Single-residue edits to a minibinder against Ligilactobacillus dUTPase

The target is dUTPase from Ligilactobacillus.

Target sequence: MDITKLAKIQRQIATKDSFQNLTREKDELVYSELSIAVAELFNKVGRADETICLKAYCKALTAFLGVANAKKWVYLLLLTPEQEEKLASKWRSRSEATVYLTLQQQILKAHLERRNEYLVRAWNIFIKFGLTDLKYSPEMIENCFIDLYMRKS

Starting binder: HMTPAERGRARERERLMREIRNALYRLKAIIKRGDGQEYADLANELVDIFLMLLDGPKPAYLEALRAGLDRFAAAMEEYRRRQ

In silico complex, binder last:
Amino acid sequence: MDITKLAKIQRQIATKDSFQNLTREKDELVYSELSIAVAELFNKVGRADETICLKAYCKALTAFLGVANAKKWVYLLLLTPEQEEKLASKWRSRSEATVYLTLQQQILKAHLERRNEYLVRAWNIFIKFGLTDLKYSPEMIENCFIDLYMRKS
Amino acid sequence: HMTPAERGRARERERLMREIRNALYRLKAIIKRGDGQEYADLANELVDIFLMLLDGPKPAYLEALRAGLDRFAAAMEEYRRRQ
């Protein structure tokens, strides 16, 4: 999965501005959007068909990249092929509710403590969840992301 | 329909993009180990250069890429001396 390509697409989506030039208010906005997108994904897991769930996953992926672009942390979210395979080889989680609560905890800590380590932990949990628990391939995720945002509607 | 020169630039671009990606992986590992605010700035510069190259293999982009890799090499020499 080419995270730099996806981050570029997200920057183009966010062209209404200059969020990169704003300060604390922008920070609250991008973390709020990420938290909401994660909640919307988990509301669909096991309830909506796979196409709707994959789209919700890609919208949450966009929101992660929105935080990373705003904070200039994109380089921290890059995945080597070895890291991607490592995440894909992990055990399926026992509880989707625990995954959800852990994601929201790490996202909130990243905002409140202003530390990128918590965002990176949330990111790894989120990617692993998609690859292992939802059974999405890196190709499925990347193709869905591109279709959502390159088609322009 | 590409000329030999155009194919050569495309291959050079792909090689340099792999080098930038590998440089970013190394900077990520270094920054995760400890402080390195100048390394974070360099990592962000390399991301920006990488994003320019996704727009196409323009000569100015290749020059920026080579300059970025030179800054990365200097930064890694400095880092090794500190250890």
């Amino acid at each position: 999965m080419d995270i730099t390509k996806l981050a570029k697409i997200q920057r183009q989506i966010a062209t209404k501005d200059s969020f990169q030039n704003l300060t604390r208010e922008k920070d609250e906005l991008v973390y709020s959007e990420l938290s909401i997108a994660v909640a919307e994904l988990f509301n669909k897991v096991g309830r909506a068909d796979e196409t709707i769930c994959l789209k919700a996953y890609c919208k949450a992926l966009t929101a992660f990249l929105g935080v990373a672009n705003a904070k200039k942390w994109v380089y921290l979210l890059l995945l080597t092929p070895e890291q991607e395979e490592k995440l894909a080889s992990k055990w399926r989680s026992r509880s989707e509710a625990t995954v959800y609560l852990t994601l929201q905890q790490q996202i909130l800590k990243a905002h409140l403590e202003r530390r990128n380590e918590y965002l990176v932990r949330a990111w790894n949990i989120f990617i692993k969840f998609g690859l292992t628990d939802l059974k999405y391939s890196p190709e499925m995720i990347e193709n869905c992301f591109i279709d959502l945002y390159m088609r322009k509607s | 329909h590409m000329t030999p020169a155009e194919r050569g630039r495309a291959r050079e671009r792909e090689r340099l993009m792999r080098e930038i990606r590998n440089a970013l992986y190394r900077l990520k590992a270094i920054i995760k180990r400890g402080d390195g605010q100048e390394y974070a700035d360099l990592a962000n510069e390399l991301v920006d250069i990488f994003l320019m190259l996704l727009d196409g293999p323009k000569p100015a982009y290749l020059e920026a890429l080579r300059a970025g890799l030179d800054r990365f090499a200097a930064a890694m020499e400095e880092y090794r001396r500190r250890q």

All structures and effects on binding here are computed by a model, not measured.

The first variant is A40Y, for which the model predicts impaired binding. It replaces a methyl group on the binder's helix 2 with a large aromatic ring. Neither the start nor this variant can be placed reliably on the target, so contacts cannot explain the drop. The start remains the running best.

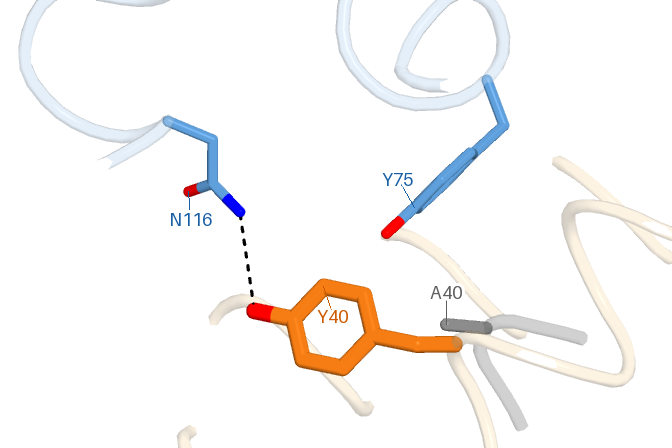
A40Y with target Tyr75 and Asn116, showing the old side chain in gray, the new one in orange and target residues in blue. Each close-up shows one of several predicted models, with close polar atoms joined by dashes; only those that persist from model to model count as bonds in the text.

The A40L mutant is expected to bind less avidly than the running best. Leucine is smaller than tyrosine but still much bulkier than alanine. The position may favor a small side chain, though the pose is again too uncertain to show why.

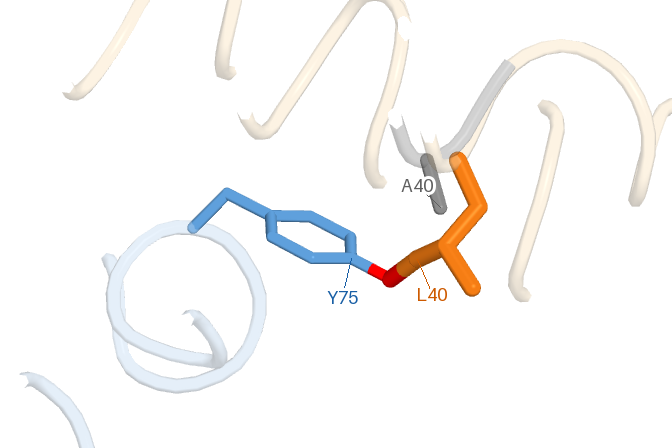
A40L with target Tyr75.

With D55S, the binder's predicted hold on the target is looser. Serine shortens this helix 2 side chain and removes its negative charge. That charge could be useful, but the model settles on no arrangement that would identify a partner for it.

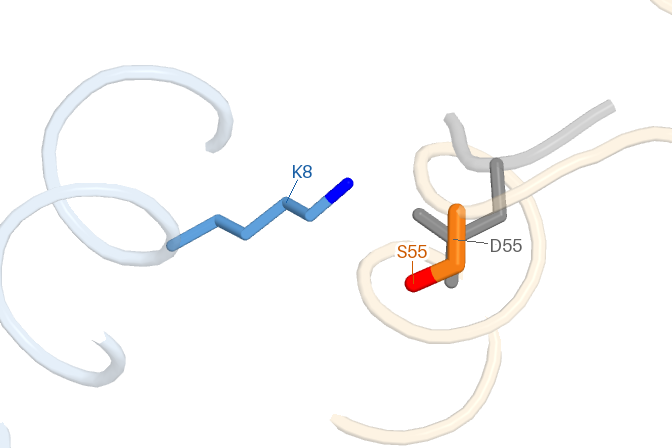
D55S with target Lys8.

When it comes to D48N, modelled binding gets worse. Asparagine keeps roughly the shape of the aspartate on helix 2 while turning its carboxylate into a neutral amide. There are no dependable contacts to compare before and after.

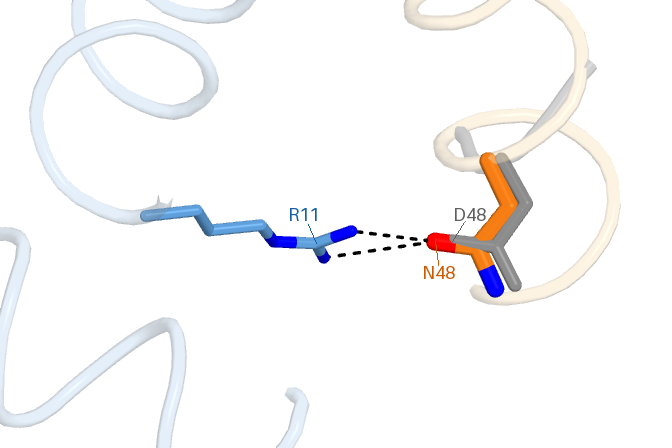
D48N with target Arg11.

For the L24W variant, the computed strength of binding shrinks. This edit is on helix 1, where a broad, rigid indole takes the place of a branched aliphatic group. The ring may be harder to accommodate, but with the docking unresolved that is a guess.

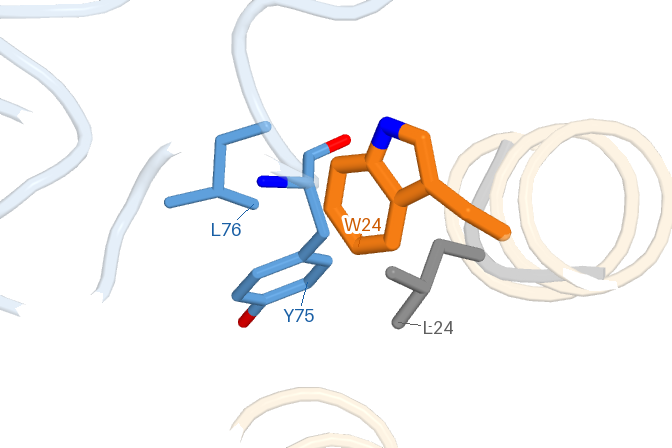
L24W with target Tyr75 and Leu76, the old binder laid onto the new pose.

The complex bearing Y25E is predicted to be looser than with the running best. Helix 1 gives up an aromatic surface and gains a negative charge. The binder still has no trustworthy position on the target, so the two effects cannot be separated, and the starting sequence stays.

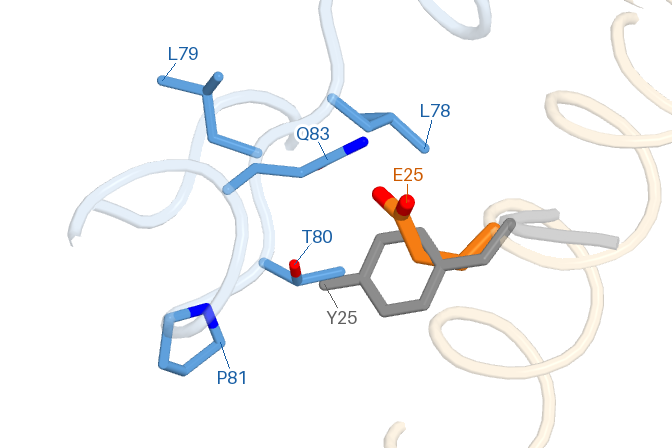
Y25E with target Leu78, Leu79, Thr80, Pro81 and Gln83.

For K32M, the model reports improved binding. The binder now takes a well-defined pose, in which Met32 on helix 1 rests against target Leu76 and Val120. Methionine is long and flexible like lysine but uncharged, which probably suits these hydrophobic neighbors better. K32M is carried forward in the new running best.

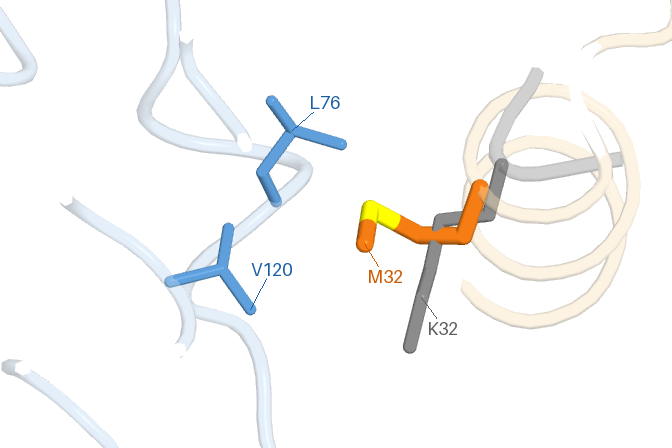
K32M with target Leu76 and Val120.

Tried again on this background, A40L is expected to bind far less avidly than the running best. Binder Ala40 only grazes target Tyr75, and with leucine there the defined pose disappears. A light contact can look like room to grow, but the alanine may instead be what lets helix 2 approach the target closely.

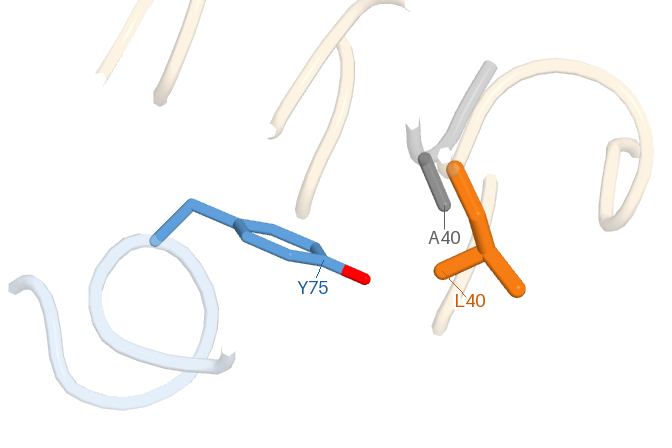
A40L with target Tyr75.

The edit F50Y makes the predicted hold tighter. Phe50 on the binder's helix 2 lies against target Thr4. Tyrosine keeps that contact and also reaches target Asp2, touching it and forming a hydrogen bond, while binder Leu54 gains contact with target Lys5. The likely benefit is that the hydroxyl offers the acidic residue a polar partner without sacrificing the ring. The running best becomes K32M/F50Y.

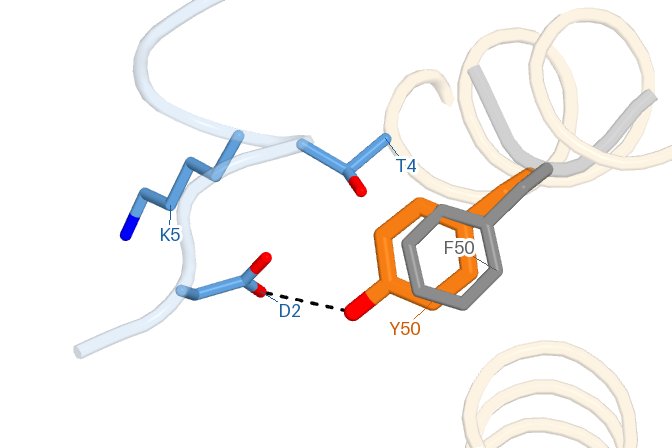
F50Y with target Asp2, Thr4 and Lys5.

As for A40F, computed binding gets much worse. Where alanine just brushes target Tyr75, phenylalanine presses against target Lys72, Trp73 and Tyr75, but binder Val47 loses its own contact with Tyr75. The ring plausibly props helix 2 away from its preferred seat. That would fit tyrosine and leucine faring poorly here too, and it shows why added local contact has to be weighed against the rest of the interface.

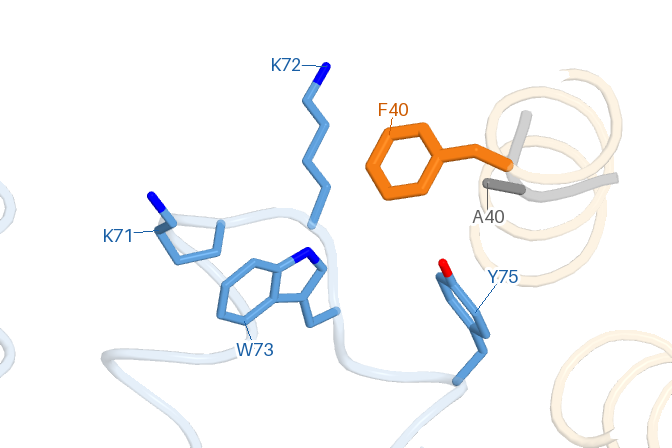
A40F with target Lys71, Lys72, Trp73 and Tyr75.

For the K28M variant, predicted binding strength falls sharply. Lys28 on the binder's helix 1 hydrogen-bonds to the backbone of target Leu76 and Leu78 and also leans on Leu76. Methionine touches both leucines but cannot donate hydrogen bonds to their carbonyls, which is probably the cost. The same substitution helps at binder position 32, so it pays to check what a lysine's tip is doing even when its neighbors are hydrophobic.

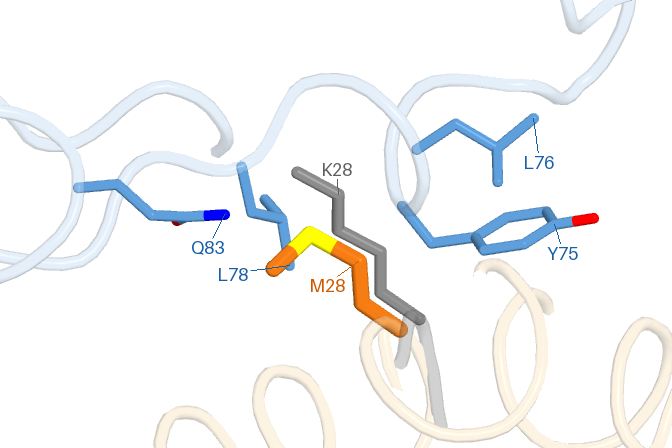
K28M with target Tyr75, Leu76, Leu78 and Gln83.

The modelled complex with K28L is far looser than with the running best. Leucine also lacks the amino group that bonds to the target backbone, and this time the binder cannot be placed with any certainty. Together with the methionine result, this suggests that hydrophobic bulk cannot stand in for those bonds.

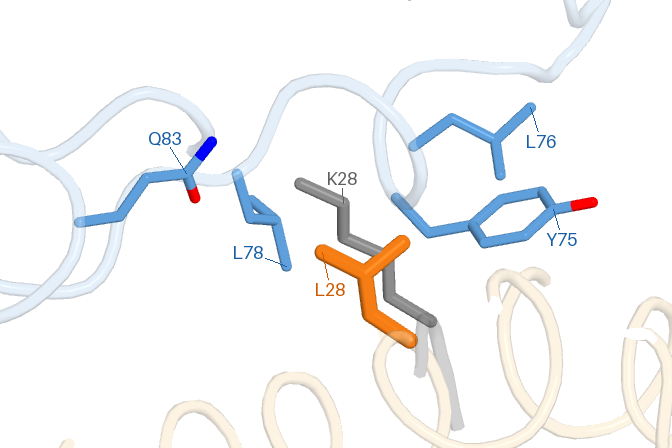
K28L with target Tyr75, Leu76, Leu78 and Gln83.

The model's verdict on I31F is severely impaired binding. Ile31 on the binder's helix 1 sits against target Tyr75. Phenylalanine keeps that contact and extends to target Leu76, while binder Met32 loses touch with that leucine. The larger ring seems to compete with its neighbor for a surface the methionine already covers well.

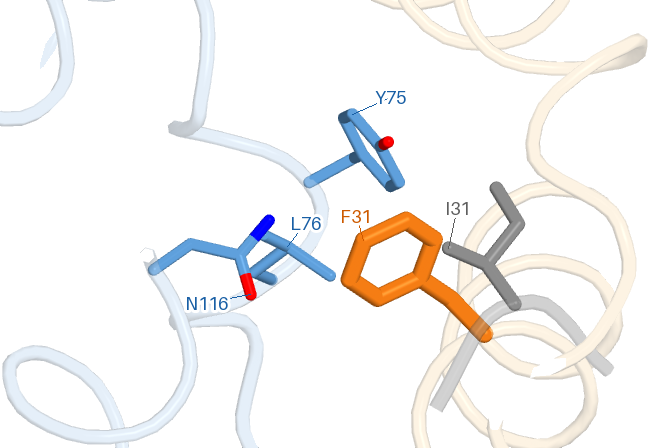
I31F with target Tyr75, Leu76 and Asn116.

The L51G mutant is predicted to bind more avidly than the running best. Leu51 on the binder's helix 2 contacts target Thr4 and Lys8, and its backbone hydrogen-bonds to Lys8. Glycine hardly reaches that lysine, and the salt bridge from binder Asp48 to target Arg11 goes too, while binder Val47 gains contact with target Val74.

These contacts do not readily explain the gain, especially as glycine usually destabilizes a helix. Removing the side chain may let helix 2 settle differently against the target. The edit is kept, making the running best K32M/F50Y/L51G.

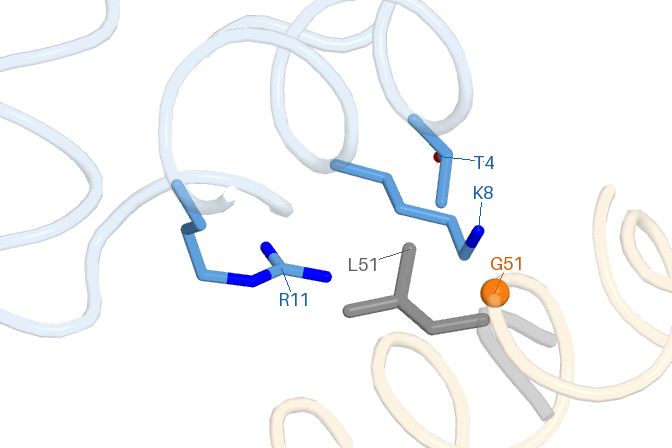
L51G with target Thr4, Lys8 and Arg11.

With K28E, the computed hold on the target loosens. Glutamate lies against target Leu76 and Leu78 but loses the lysine's hydrogen bonds to their backbone, as expected of a carboxylate facing carbonyl oxygens. A new hydrogen bond from the backbone of binder Gly51 to target Lys8 does not make up the difference. Like methionine and leucine, glutamate points to the need for a donor at position 28.

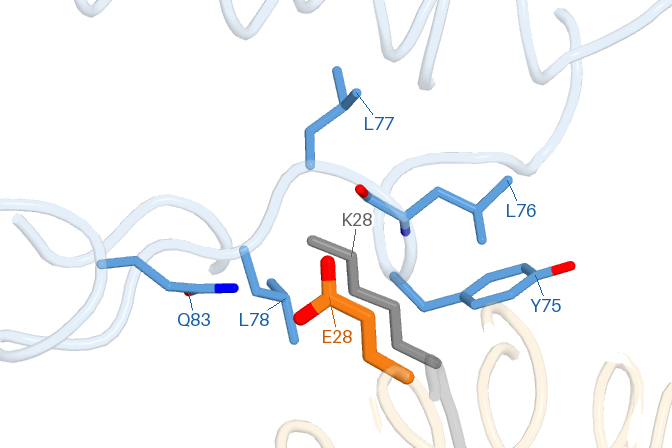
K28E with target Tyr75, Leu76, Leu77, Leu78 and Gln83.

When it comes to Y25I, predicted binding stays about where it is. Binder Tyr25 lies along target Leu78, Leu79 and Thr80 and hydrogen-bonds to the backbone of Leu79, whereas isoleucine touches only Thr80. The contacts do not explain why losing so much costs so little. Given the earlier drop with glutamate, hydrophobic character may matter more than the ring, though the backgrounds differ. The running best keeps tyrosine.

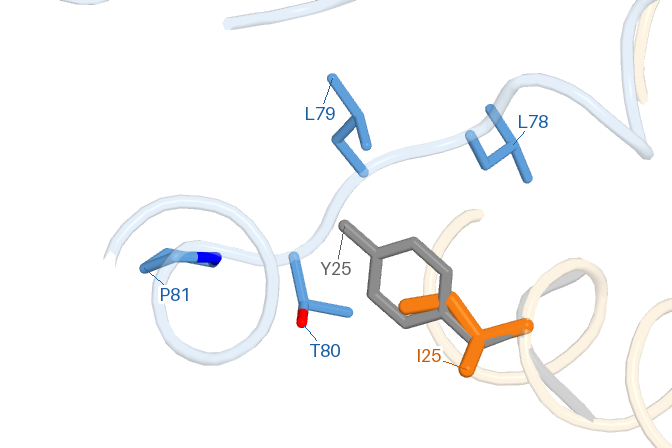
Y25I with target Leu78, Leu79, Thr80 and Pro81.

For the L54E variant, modelled binding strength declines. Leu54 on the binder's helix 2 nestles against target Lys5 and Lys8, which might seem to invite an acid. Glutamate, however, keeps only the Lys5 contact, forms no salt bridge and ends up near target Asp2. Repulsion and lost packing probably outweigh the backbone hydrogen bond that binder Gly51 gains with target Lys8.

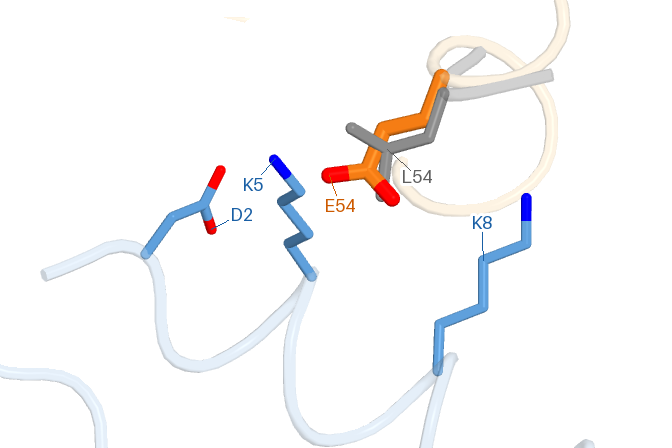
L54E with target Asp2, Lys5 and Lys8.

The complex bearing R26E is predicted to be about as tight as with the running best. Neither arginine nor glutamate at this helix 1 position makes a lasting contact with the target, which is presumably why reversing the charge matters so little. The edit is not carried forward.

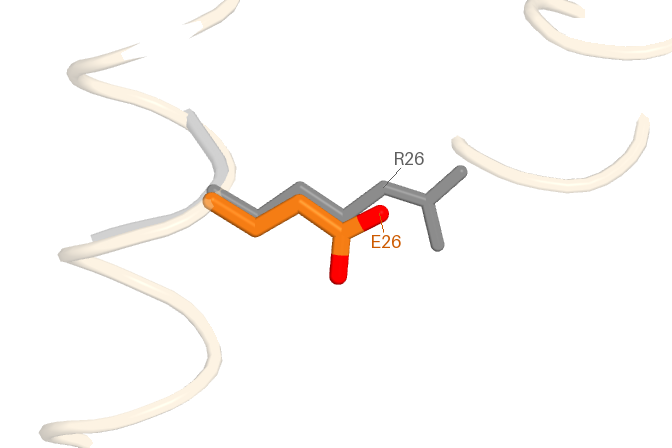
R26E, with no target residue close enough to be drawn.

The best design overall is K32M/F50Y/L51G, which has a confidently modelled interface and is predicted to bind far better than the start.

Its sequence: HMTPAERGRARERERLMREIRNALYRLKAIIMRGDGQEYADLANELVDIYGMLLDGPKPAYLEALRAGLDRFAAAMEEYRRRQ

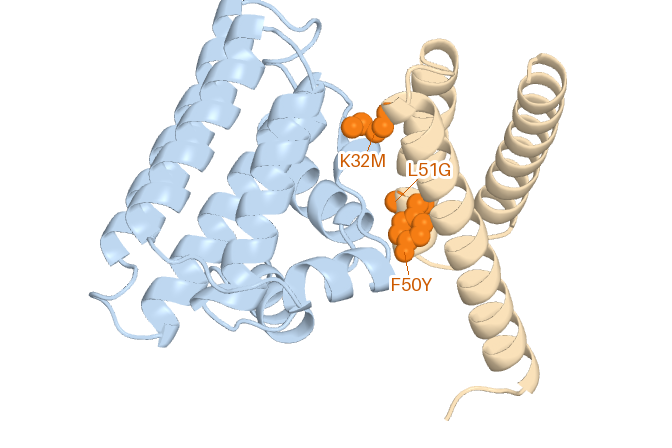
The whole final complex, with the target in pale blue, the binder in pale orange and side chains that differ from the start as orange spheres.

On the binder's helix 1, the predictions favor hydrophobic side chains around a hydrogen-bond donor. Lys28 supplies that donor to the backbone of target Leu76 and Leu78. Around it, binder Met32 covers target Leu76 and Val120, binder Ile31 meets target Tyr75, and binder Leu24 meets target Leu78. Position 25 accepts tyrosine or isoleucine, and position 26 tolerates either charge.

On helix 2, they favor small residues at 40 and 51, a tyrosine at 50 that can hydrogen-bond to target Asp2, and a leucine at 54 against target Lys5 and Lys8. Binder Asp55 forms a salt bridge with that same Lys8 in the final model, which may be why serine does worse there. Binder Ala43, Asn44 and Val47 gather around target Tyr75, with Asn44 also bonding to the backbone of target Lys72, although no variant tests these positions.

The predictions argue against bulk at binder position 40, large rings at 24 and 31, glutamate at 25 or 54, and giving up the donor at 28. Above all, they disfavor a bigger side chain that gains its contacts at the expense of a neighbor's.